The target was an IS1 family transposase from Bacteroidota, a type of enzyme that moves a bacterial insertion sequence within DNA. Its binding site was a mainly helical surface, where hydrophobic side chains lay among charged ones, bordered by loops that included the C-terminal tail.

Target sequence: MKSVDSVKNCSLCNGKVVKYGFSKAKKQRFKCKNCSKTQVQNYQYSAYLKETNAKIIVFVKEGLGIRSISRILKISTNTLLKRIIKISNCIVEPELENQKTYEVDELCTFVNQKNKRIWVVYAFERESKKIVSFNVGSRSNLTLKPVIKRLLNVNPLAIFTDKLKNYRSMITKKLHKTNRFGTNHIERFNLTLRTHIKRLNRKTICFSKSEVFLVAILRIYFWTTLPFFY

Starting nanobody sequence: QVQLQESGGGLVQPGGSLRLSCAASGYTSDFYLDNWVRQAPGEGREWVSGIFNGDGSIYYADSVKGRFTIARDNVKNTLYLLMDSLKSDDTAVYYCARYGFYRDGIFLLSYWGQGTQVTVSS

This is the structural model for those sequences.
């Protein structure tokens, strides 16, 4: 096992890094465990990048549109989008615990001005009140299965959904609950989340090719809060 | 633990002005962003303005730029929002919030006040 002594944090995402060979100039290289970015030790420029990335993360989580963030931070839209992608790639997905209760919900939104519908399917863990998995795509089993399969792999106590027939084919009746407390409870708890996602897409966050950027935004939105303290 | 308490809300006519205050106590980290966030009835929360403790940068949402001014008194540990040229759209509960940044990089912890009501109506 490689030592992590003298390890610097990732310059892009501030995650943990490990030693990763040497550069041609014989300087120690590091690889981020979160985003796989490689870097060389003593990169002074990285301190400035960390502050800018922190501001981007906050403004994404507060639901600002891409043009607004670009103006506020005085960086080009293209630069901002590239940084959002890089930040999102450094985010480690949460690990799921056994014996938990989940809710699965969907949100329909639009991508670009083409009026193309896109669905966000997400899983909420009731005890921690955190999103633990999501997928983006069409309203089909292709989009639903990855989310449901991840939940089933951790021996859940129950999975609550609406009555969409697709869920019946994926979740055994023993685990599957519908309408006991209704989806209104989930929507009430996540009102701000739904408003932010809707606002982001109404402001046309990516005119050109927004599914990739929507996924990146959602990874930042869901998974940059401290999940394990308290 | 950080505690935040807002004050200064009230009823005002369109075109009027208000000053909101947020008294803070406690400590989160060396790096933080102090913010005002508002929530209109039936809507999700909308970020309004922020001041970053690191470099002192000040930011405004487009909907309030030129009308609202954020300020911070570090001696009193108090955040202010000076609101001018108020419109009916500004009716909301206004919260102050502090985001602390932690050494795992992209993780943050936030603290919120209980809010103060601002109502702009004729």
């Amino acid at each position: 096992m490689k030592s992590v002594d003298s390890v610097k944090n990732c310059s892009l995402c501030n995650g943990k890094v490990v030693k990763y060979g040497f550069s041609k100039a014989k300087k120690q290289r590091f690889k981020c465990k979160n985003c796989s970015k490689t870097q060389v030790q003593n990169y002074q420029y990285s301190a400035y990048l960390k502050e800018t990335n922190a501001k981007i993360i906050v403004f994404v989580k507060e639901g600002l549109g891409i043009r607004s963030i670009s103006r506020i931070l005085k960086i080009s839209t293209n630069t901002l989008l590239k940084r959002i992608i890089k930040i999102s790639n450094c985010i480690v997905e949460p690990e799921l615990e056994n014996q938990k209760t989940y809710e699965v919900d969907e949100l329909c939104t639009f991508v670009n001005q083409k009026n193309k519908r896109i669905w966000v399917v997400y899983a909420f863990e009731r005890e921690s009140k955190k999103i633990v998995s999501f997928n983006v795509g069409s309203r089909s089993n292709l989009t639903l299965k990855p989310v449901i399969k991840r939940l089933l792999n951790v021996n859940p106590l129950a999975i609550f959904t609406d009555k969409l027939k697709n869920y019946r084919s994926m979740i055994t009746k023993k685990l599957h609950k519908t309408n006991r407390f209704g989806t209104n409870h989930i929507e009430r708890f996540n009102l701000t989340l739904r408003t932010h996602i809707k606002r982001l897409n109404r402001k046309t966050i990516c005119f050109s090719k927004s599914e990739v950027f929507l996924v990146a935004i959602l990874r930042i939105y869901f998974w940059t809060t401290l999940p394990f303290f308290y | 633990q950080v505690q935040l308490q807002e004050s200064g809300g009230g009823l005002v006519q369109p075109g009027g002005s208000l000053r909101l205050s947020c008294a803070a106590s406690g400590y989160t980290s060396d790096f933080y962003l102090d913010n005002w966030v508002r929530q209109a009835p039936g809507e999700g929360r909308e970020w309004v303005s922020g001041i970053f403790n690191g470099d002192g940068s000040i930011y405004y949402a487009d909907s309030v730029k030129g009308r609202f001014t954020i300020a911070r008194d570090n001696v009193k540990n108090t955040l202010y929002l000076l609101m001018d040229s108020l419109k009916s759209d500004d009716t909301a509960v206004y919260y102050c919030a502090r985001y602390g940044f932690y050494r795992d990089g992209i993780f943050l912890l936030s603290y919120w006040g209980q809010g103060t009501q601002v109502t702009v109506s004729s």

All structures and changes in binding were computed, and none was measured experimentally. Residues were numbered sequentially along each chain, without an antibody numbering scheme.

In the starting design, binder F31 and L33 of CDR1 rested on target E51 and V58, respectively. CDR2 surrounded target K55 with F52, D55 and Y59. In CDR3, Y99 hydrogen-bonded to target E62, F101 lay on target A54, and F107 and L108 reached the target's tail. From the framework, W47 covered target F59, E62 and L64, while D62 formed a salt bridge with target R71. Each trial edited the best design so far, the incumbent, and was judged against it.

Trial 1 combined L33M with L109R and was predicted to weaken binding. Methionine lay on target V58 as leucine had. Binder L109 had only grazed target L226 and Y230, and the arginine grazed L226 alone. The nanobody shifted, bringing its Y32 onto V58, but these contacts offered no clear cause for the decline. The starting design remained the incumbent.

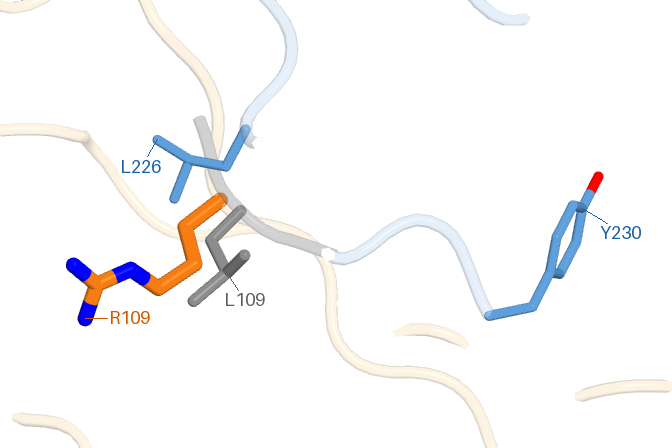
L109R beside target L226 and Y230, with the old side chain in gray, the new in orange and target residues in blue. Here and below, any dashes link polar atoms that lie close in one sampled model; the text follows the consensus of the predictions, so the two can differ.

In trial 2, D55Q and L108S were predicted to weaken binding greatly, and both were dropped. The variant could not be placed reliably on the target. Binder D55 had formed a salt bridge with target K55, while L108 had packed against target I57 and K61 and shared a backbone hydrogen bond with T224. Losing either the charge or the hydrophobic bulk could have been responsible.

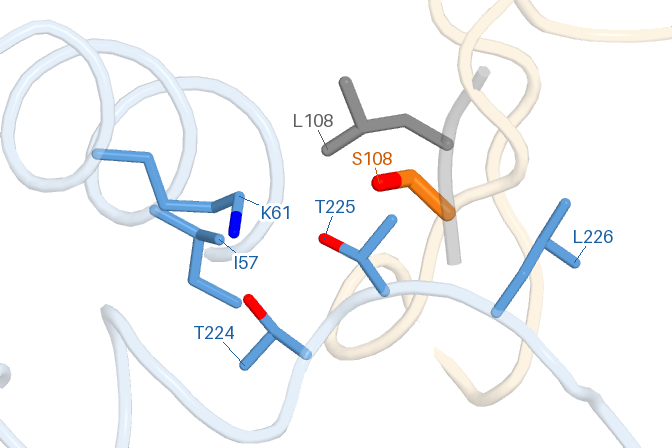
L108S among target I57, K61 and T224 to L226.

The edits of trial 3, F107H and L109R, were predicted to strengthen binding. Binder F107 had rested on target T224 and L226. Histidine, whose ring carries polar nitrogens, stayed on T224 and hydrogen-bonded to the backbone of target W223, while R109 made no lasting contact. The pose also moved, letting binder Y32 hydrogen-bond to target E51 and pack against E51 and A54. The new polar contacts may have helped, although neither edit was tested alone. Both entered the incumbent.

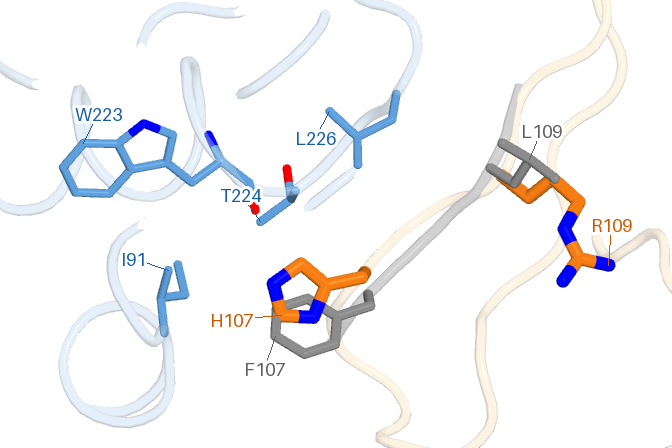
F107H and L109R with target I91, W223, T224 and L226, the old binder superimposed on the new pose.

Trial 4 made the single edit F101H, which was predicted to weaken binding sharply. Phenylalanine had covered target A54 and I57, whereas histidine found no stable partner. As the nanobody moved, its E46 met target R199, but Y32 left target E51 and L108 lost a backbone hydrogen bond to target L226. The smaller, more polar ring was probably a poor match for this aliphatic patch, and F101 was retained.

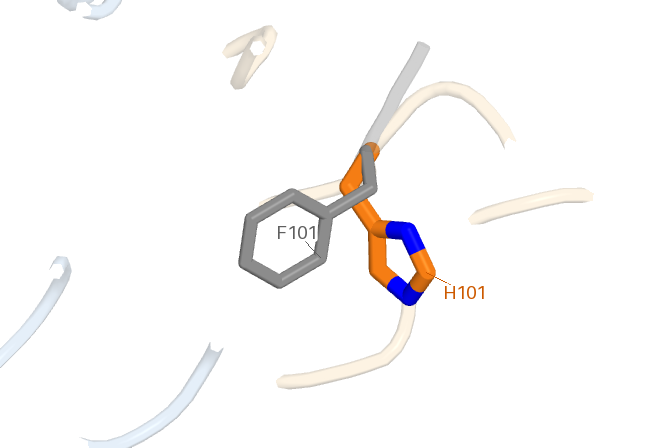
F101H with the old binder superimposed on the new pose and no target residue near enough to draw.

L33M and R109Y, in trial 5, were predicted to strengthen binding and were carried forward. The flexible methionine reached target F59 as well as V58, and tyrosine brushed target L226 where arginine had held no contact. Binder Y32 lost its hold on target E51 and A54. Broader hydrophobic coverage was a plausible reason, but L33M had also been part of the unfavorable first trial, so any benefit from it may have depended on the surrounding residues.

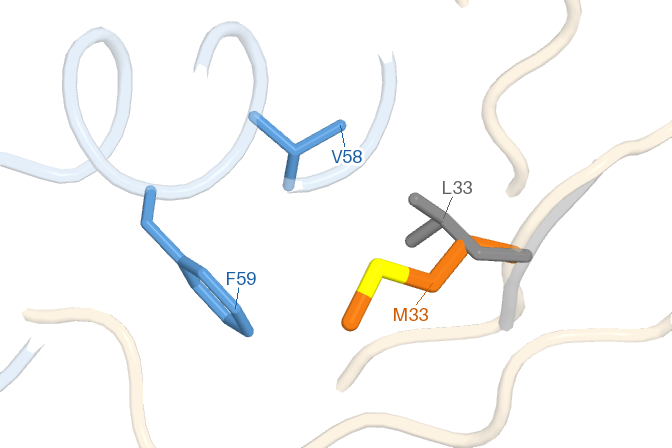
L33M with target V58 and F59, the old binder overlaid on the new pose.

Trial 6 paired D55L with D104F and was predicted to weaken binding severely, leaving the incumbent in place. No dependable complex emerged. Binder D55 and D104 had formed salt bridges with target K55 and K37, respectively, and hydrophobic replacements could sustain neither. Any relief of repulsion between D55 and the nearby target E51 was apparently too small to compensate.

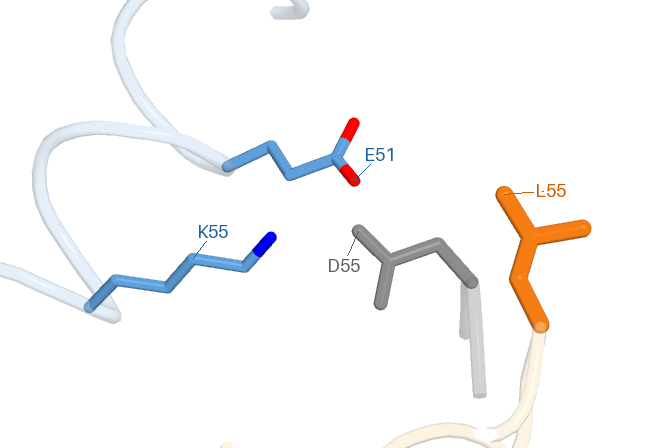
D55L with target E51 and K55, the variant overlaid on the earlier design's pose.

In trial 7, R103G and H107T were predicted to weaken binding and were set aside. Binder R103 had packed against target S11 and bonded to it backbone to backbone, whereas glycine only skimmed target C10 and N14. Binder H107, which by then lay against target L12, T224 and L226, gave way to a threonine resting on T225. Although binder I106 gained target I57, the smaller residues may have left CDR3 less well supported.

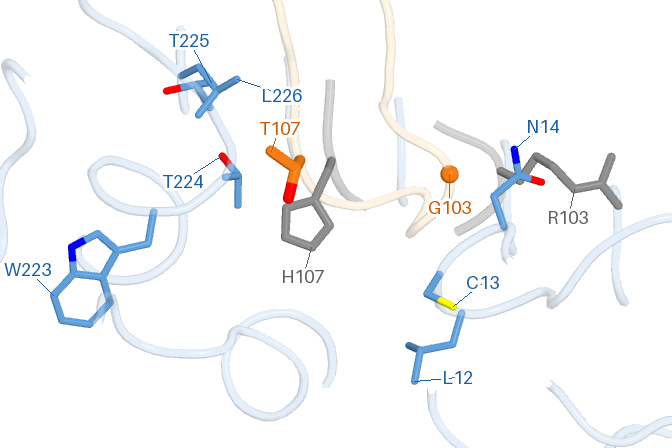
R103G and H107T with target L12 to N14 and W223 to L226.

Trial 8 introduced F101L and I106P, together predicted to weaken binding substantially. Leucine kept target A54 but lost the ring's contacts with I57 and V58. Isoleucine had packed against target C90, while proline made only glancing contacts. The pose shifted, binder H107 left target T224 and L226, and L108 lost its backbone bond to L226. Reduced helix coverage or proline's constraint on the loop could have accounted for this, and neither edit was kept.

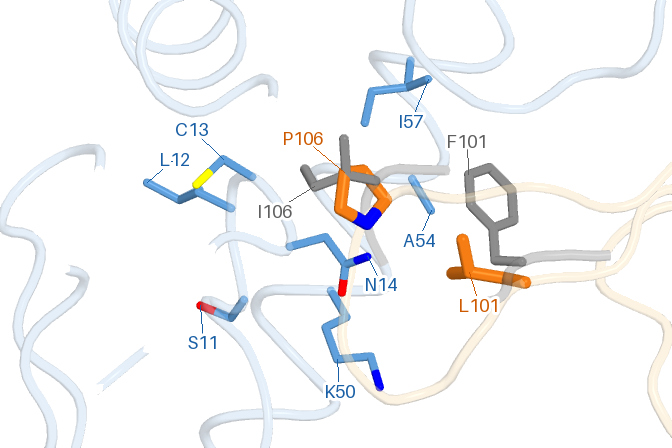
F101L and I106P with target S11 to N14, K50, A54 and I57.

F31L, the sole edit of trial 9, was predicted to strengthen binding. Binder F31 no longer had a persistent contact in the incumbent, whereas leucine settled against target E51. In CDR3, I106 gained target I87, L108 gained K61, and Y109 gained F228. The smaller side chain perhaps fitted better beside the helix and let the rest of the interface seat more closely. This variant became the incumbent.

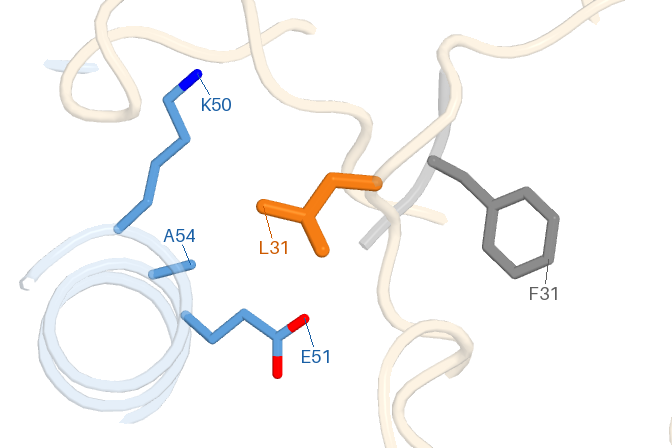
F31L with target K50, E51 and A54, the old binder superimposed on the new pose.

Trial 10, with Y99L and Y102W, was predicted to weaken binding greatly and was rejected. Binder Y99 had packed against target V58 and E62 and hydrogen-bonded to the latter, while Y102 had lain against target L12 and L226. Leucine could not supply that hydrogen bond, and tryptophan may have been too bulky, but the variant's pose was too uncertain to distinguish these explanations.

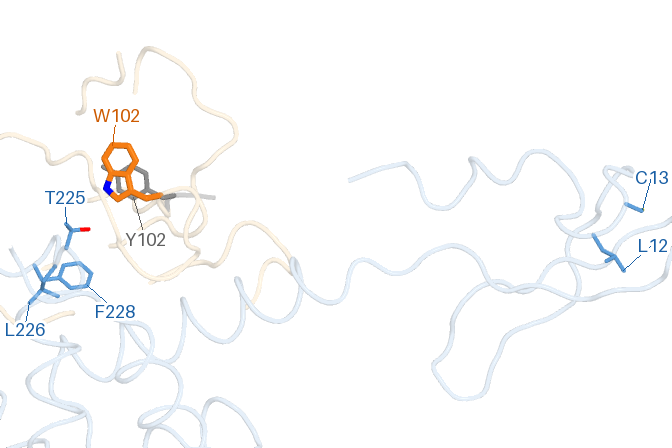
Y102W among target L12, C13, T225, L226 and F228.

In trial 11, M33Y and Y99F were predicted to weaken binding by a wide margin. Again no reliable pose was found, and the incumbent stood. Phenylalanine lacked the hydroxyl with which Y99 could bond to target E62, and tyrosine put a rigid ring where methionine had fitted against target V58 and F59. That both variants lacking Y99 fared so poorly suggested a role for its hydroxyl, although each carried a second edit.

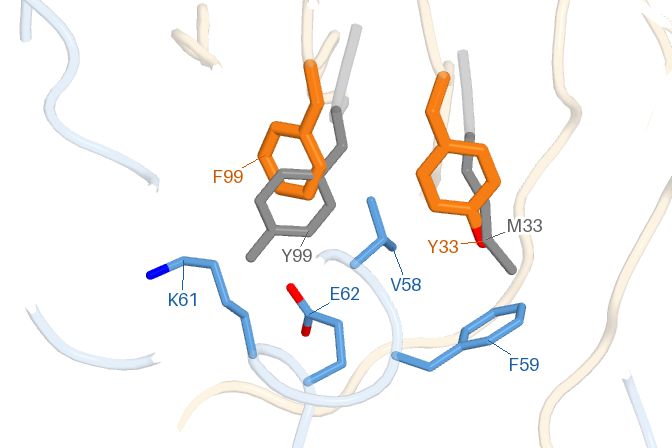
M33Y and Y99F with target V58, F59, K61 and E62.

Trial 12 tested D104Q alone, and this edit was predicted to weaken binding. The aspartate's salt bridge with target K37 disappeared, and the neutral glutamine held no contact in its place. Binder Y102 and H107 also lost target L12, and Y109 lost target F228. The charge pair therefore seemed to help position the neighboring loop residues, and D104 was kept.

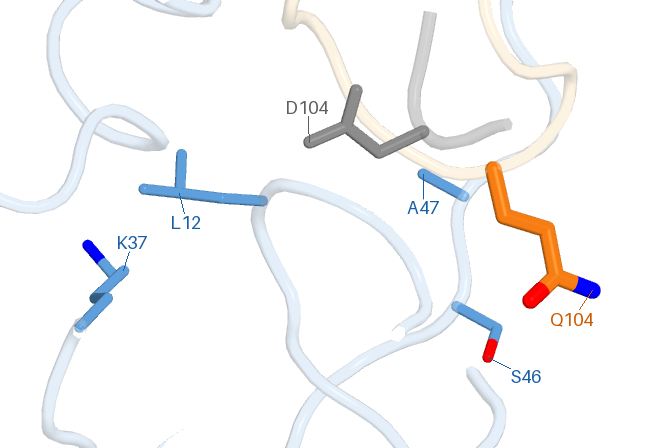
D104Q with target L12, K37, S46 and A47.

The pair D104G and Y109V, in trial 13, was predicted to weaken binding and was not adopted. Glycine gave up the bridge to target K37 for faint contacts with N14 and K50, and valine lay on target L226 where tyrosine had lain on F228. Binder F101 lost target I57, Y102 lost L12, and R103 lost a backbone hydrogen bond to K50. Given the preceding trial, the missing charge probably contributed.

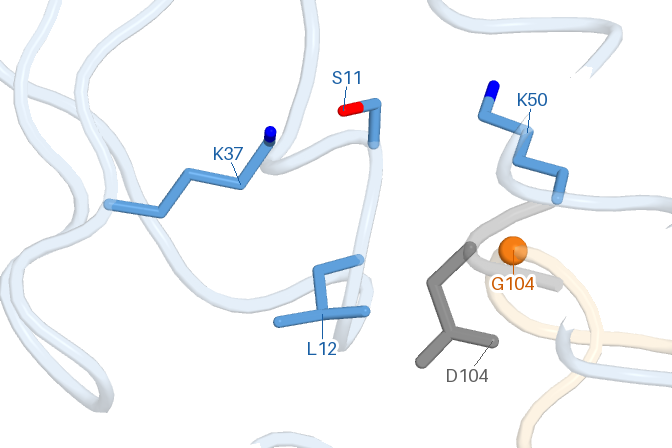
D104G with target S11, L12, K37 and K50.

Trial 14 joined D104G to H107T, a combination predicted to weaken binding. The salt bridge to target K37 was again absent. Threonine touched only target L226, whereas histidine had also reached L12, I91 and T224, and binder I106 traded target I87 for I91. Since removing the charge had been unfavorable by itself, the cost of threonine remained uncertain. The incumbent was unchanged.

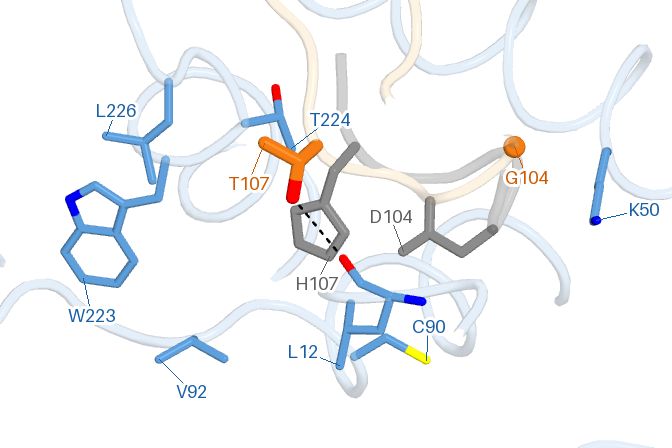
D104G and H107T with target residues including L12, K50, T224 and L226.

In trial 15, Y102F was predicted to leave binding about the same. Phenylalanine packed against target L12 and L226 just as tyrosine had, suggesting that the hydroxyl added little here. Binder R103 gained target N14, while H107 lost T224 and Y109 lost F228, with no evident net effect. The incumbent kept its tyrosine.

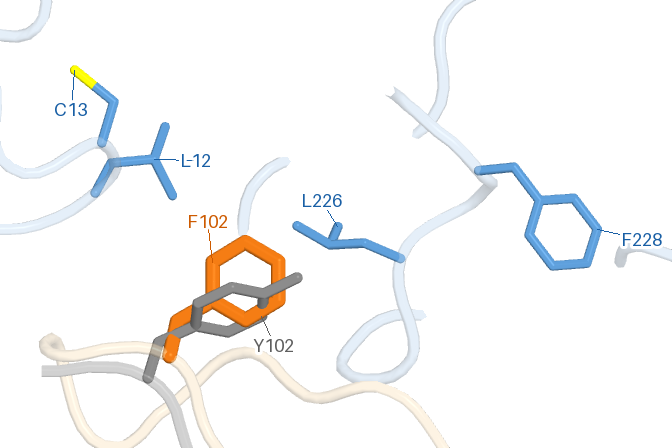
Y102F with target L12, C13, L226 and F228.

F101R and Y102V, the edits of trial 16, were predicted to weaken binding and were discarded. Arginine scarcely reached target A54, where phenylalanine had covered A54, I57 and V58, and valine lost the tyrosine's contacts with target L12 and L226. In the shifted pose, binder H107 hydrogen-bonded to the backbone of target W223, but this apparently did not make up for the lost aromatic packing.

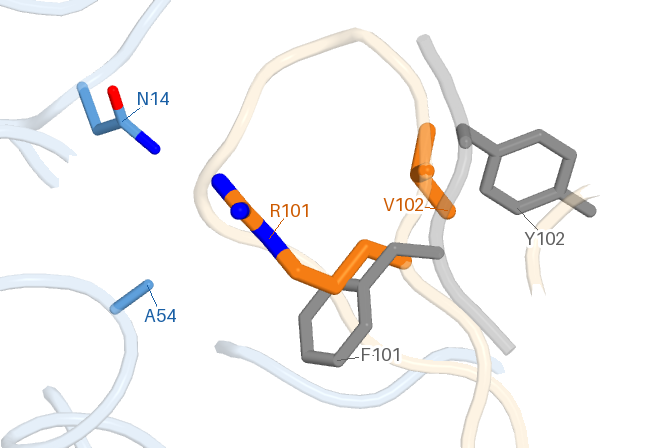
F101R and Y102V with target N14 and A54, the old binder overlaid on the new pose.

The best design overall was that of trial 9. It differed from the start by F31L, L33M, F107H and L109Y, had a confidently modelled interface, and was predicted to bind far more strongly.

Its sequence was: QVQLQESGGGLVQPGGSLRLSCAASGYTSDLYMDNWVRQAPGEGREWVSGIFNGDGSIYYADSVKGRFTIARDNVKNTLYLLMDSLKSDDTAVYYCARYGFYRDGIHLYSYWGQGTQVTVSS

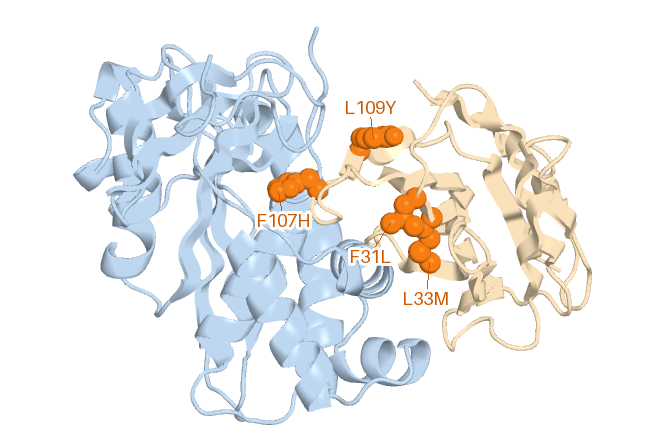
The whole final complex, with the target in pale blue, the binder in pale orange and side chains that differ from the start as orange spheres.

Taken together, the predictions favored a binder that covered target A54, I57, V58 and F59 with hydrophobic side chains. Phenylalanine at binder position 101 had the clearest support, and leucine was preferred to phenylalanine at 31, beside target E51. Methionine at 33 and a tyrosine at 99 bonding to target E62 were supported only by paired edits. Around this core, the favored designs kept aspartates at 55 and 104 opposite target K55 and K37, with direct evidence for the latter. Binder W47, F52, Y59 and D62 also carried the interface but were never varied.

Along the target's tail, the predictions favored tyrosine or phenylalanine at binder position 102, together with H107, L108 and Y109, whose separate contributions were not resolved. They argued against removing the acidic partners of the target's lysines, placing polar or charged groups at position 101, and trading the larger CDR3 side chains for small residues or proline.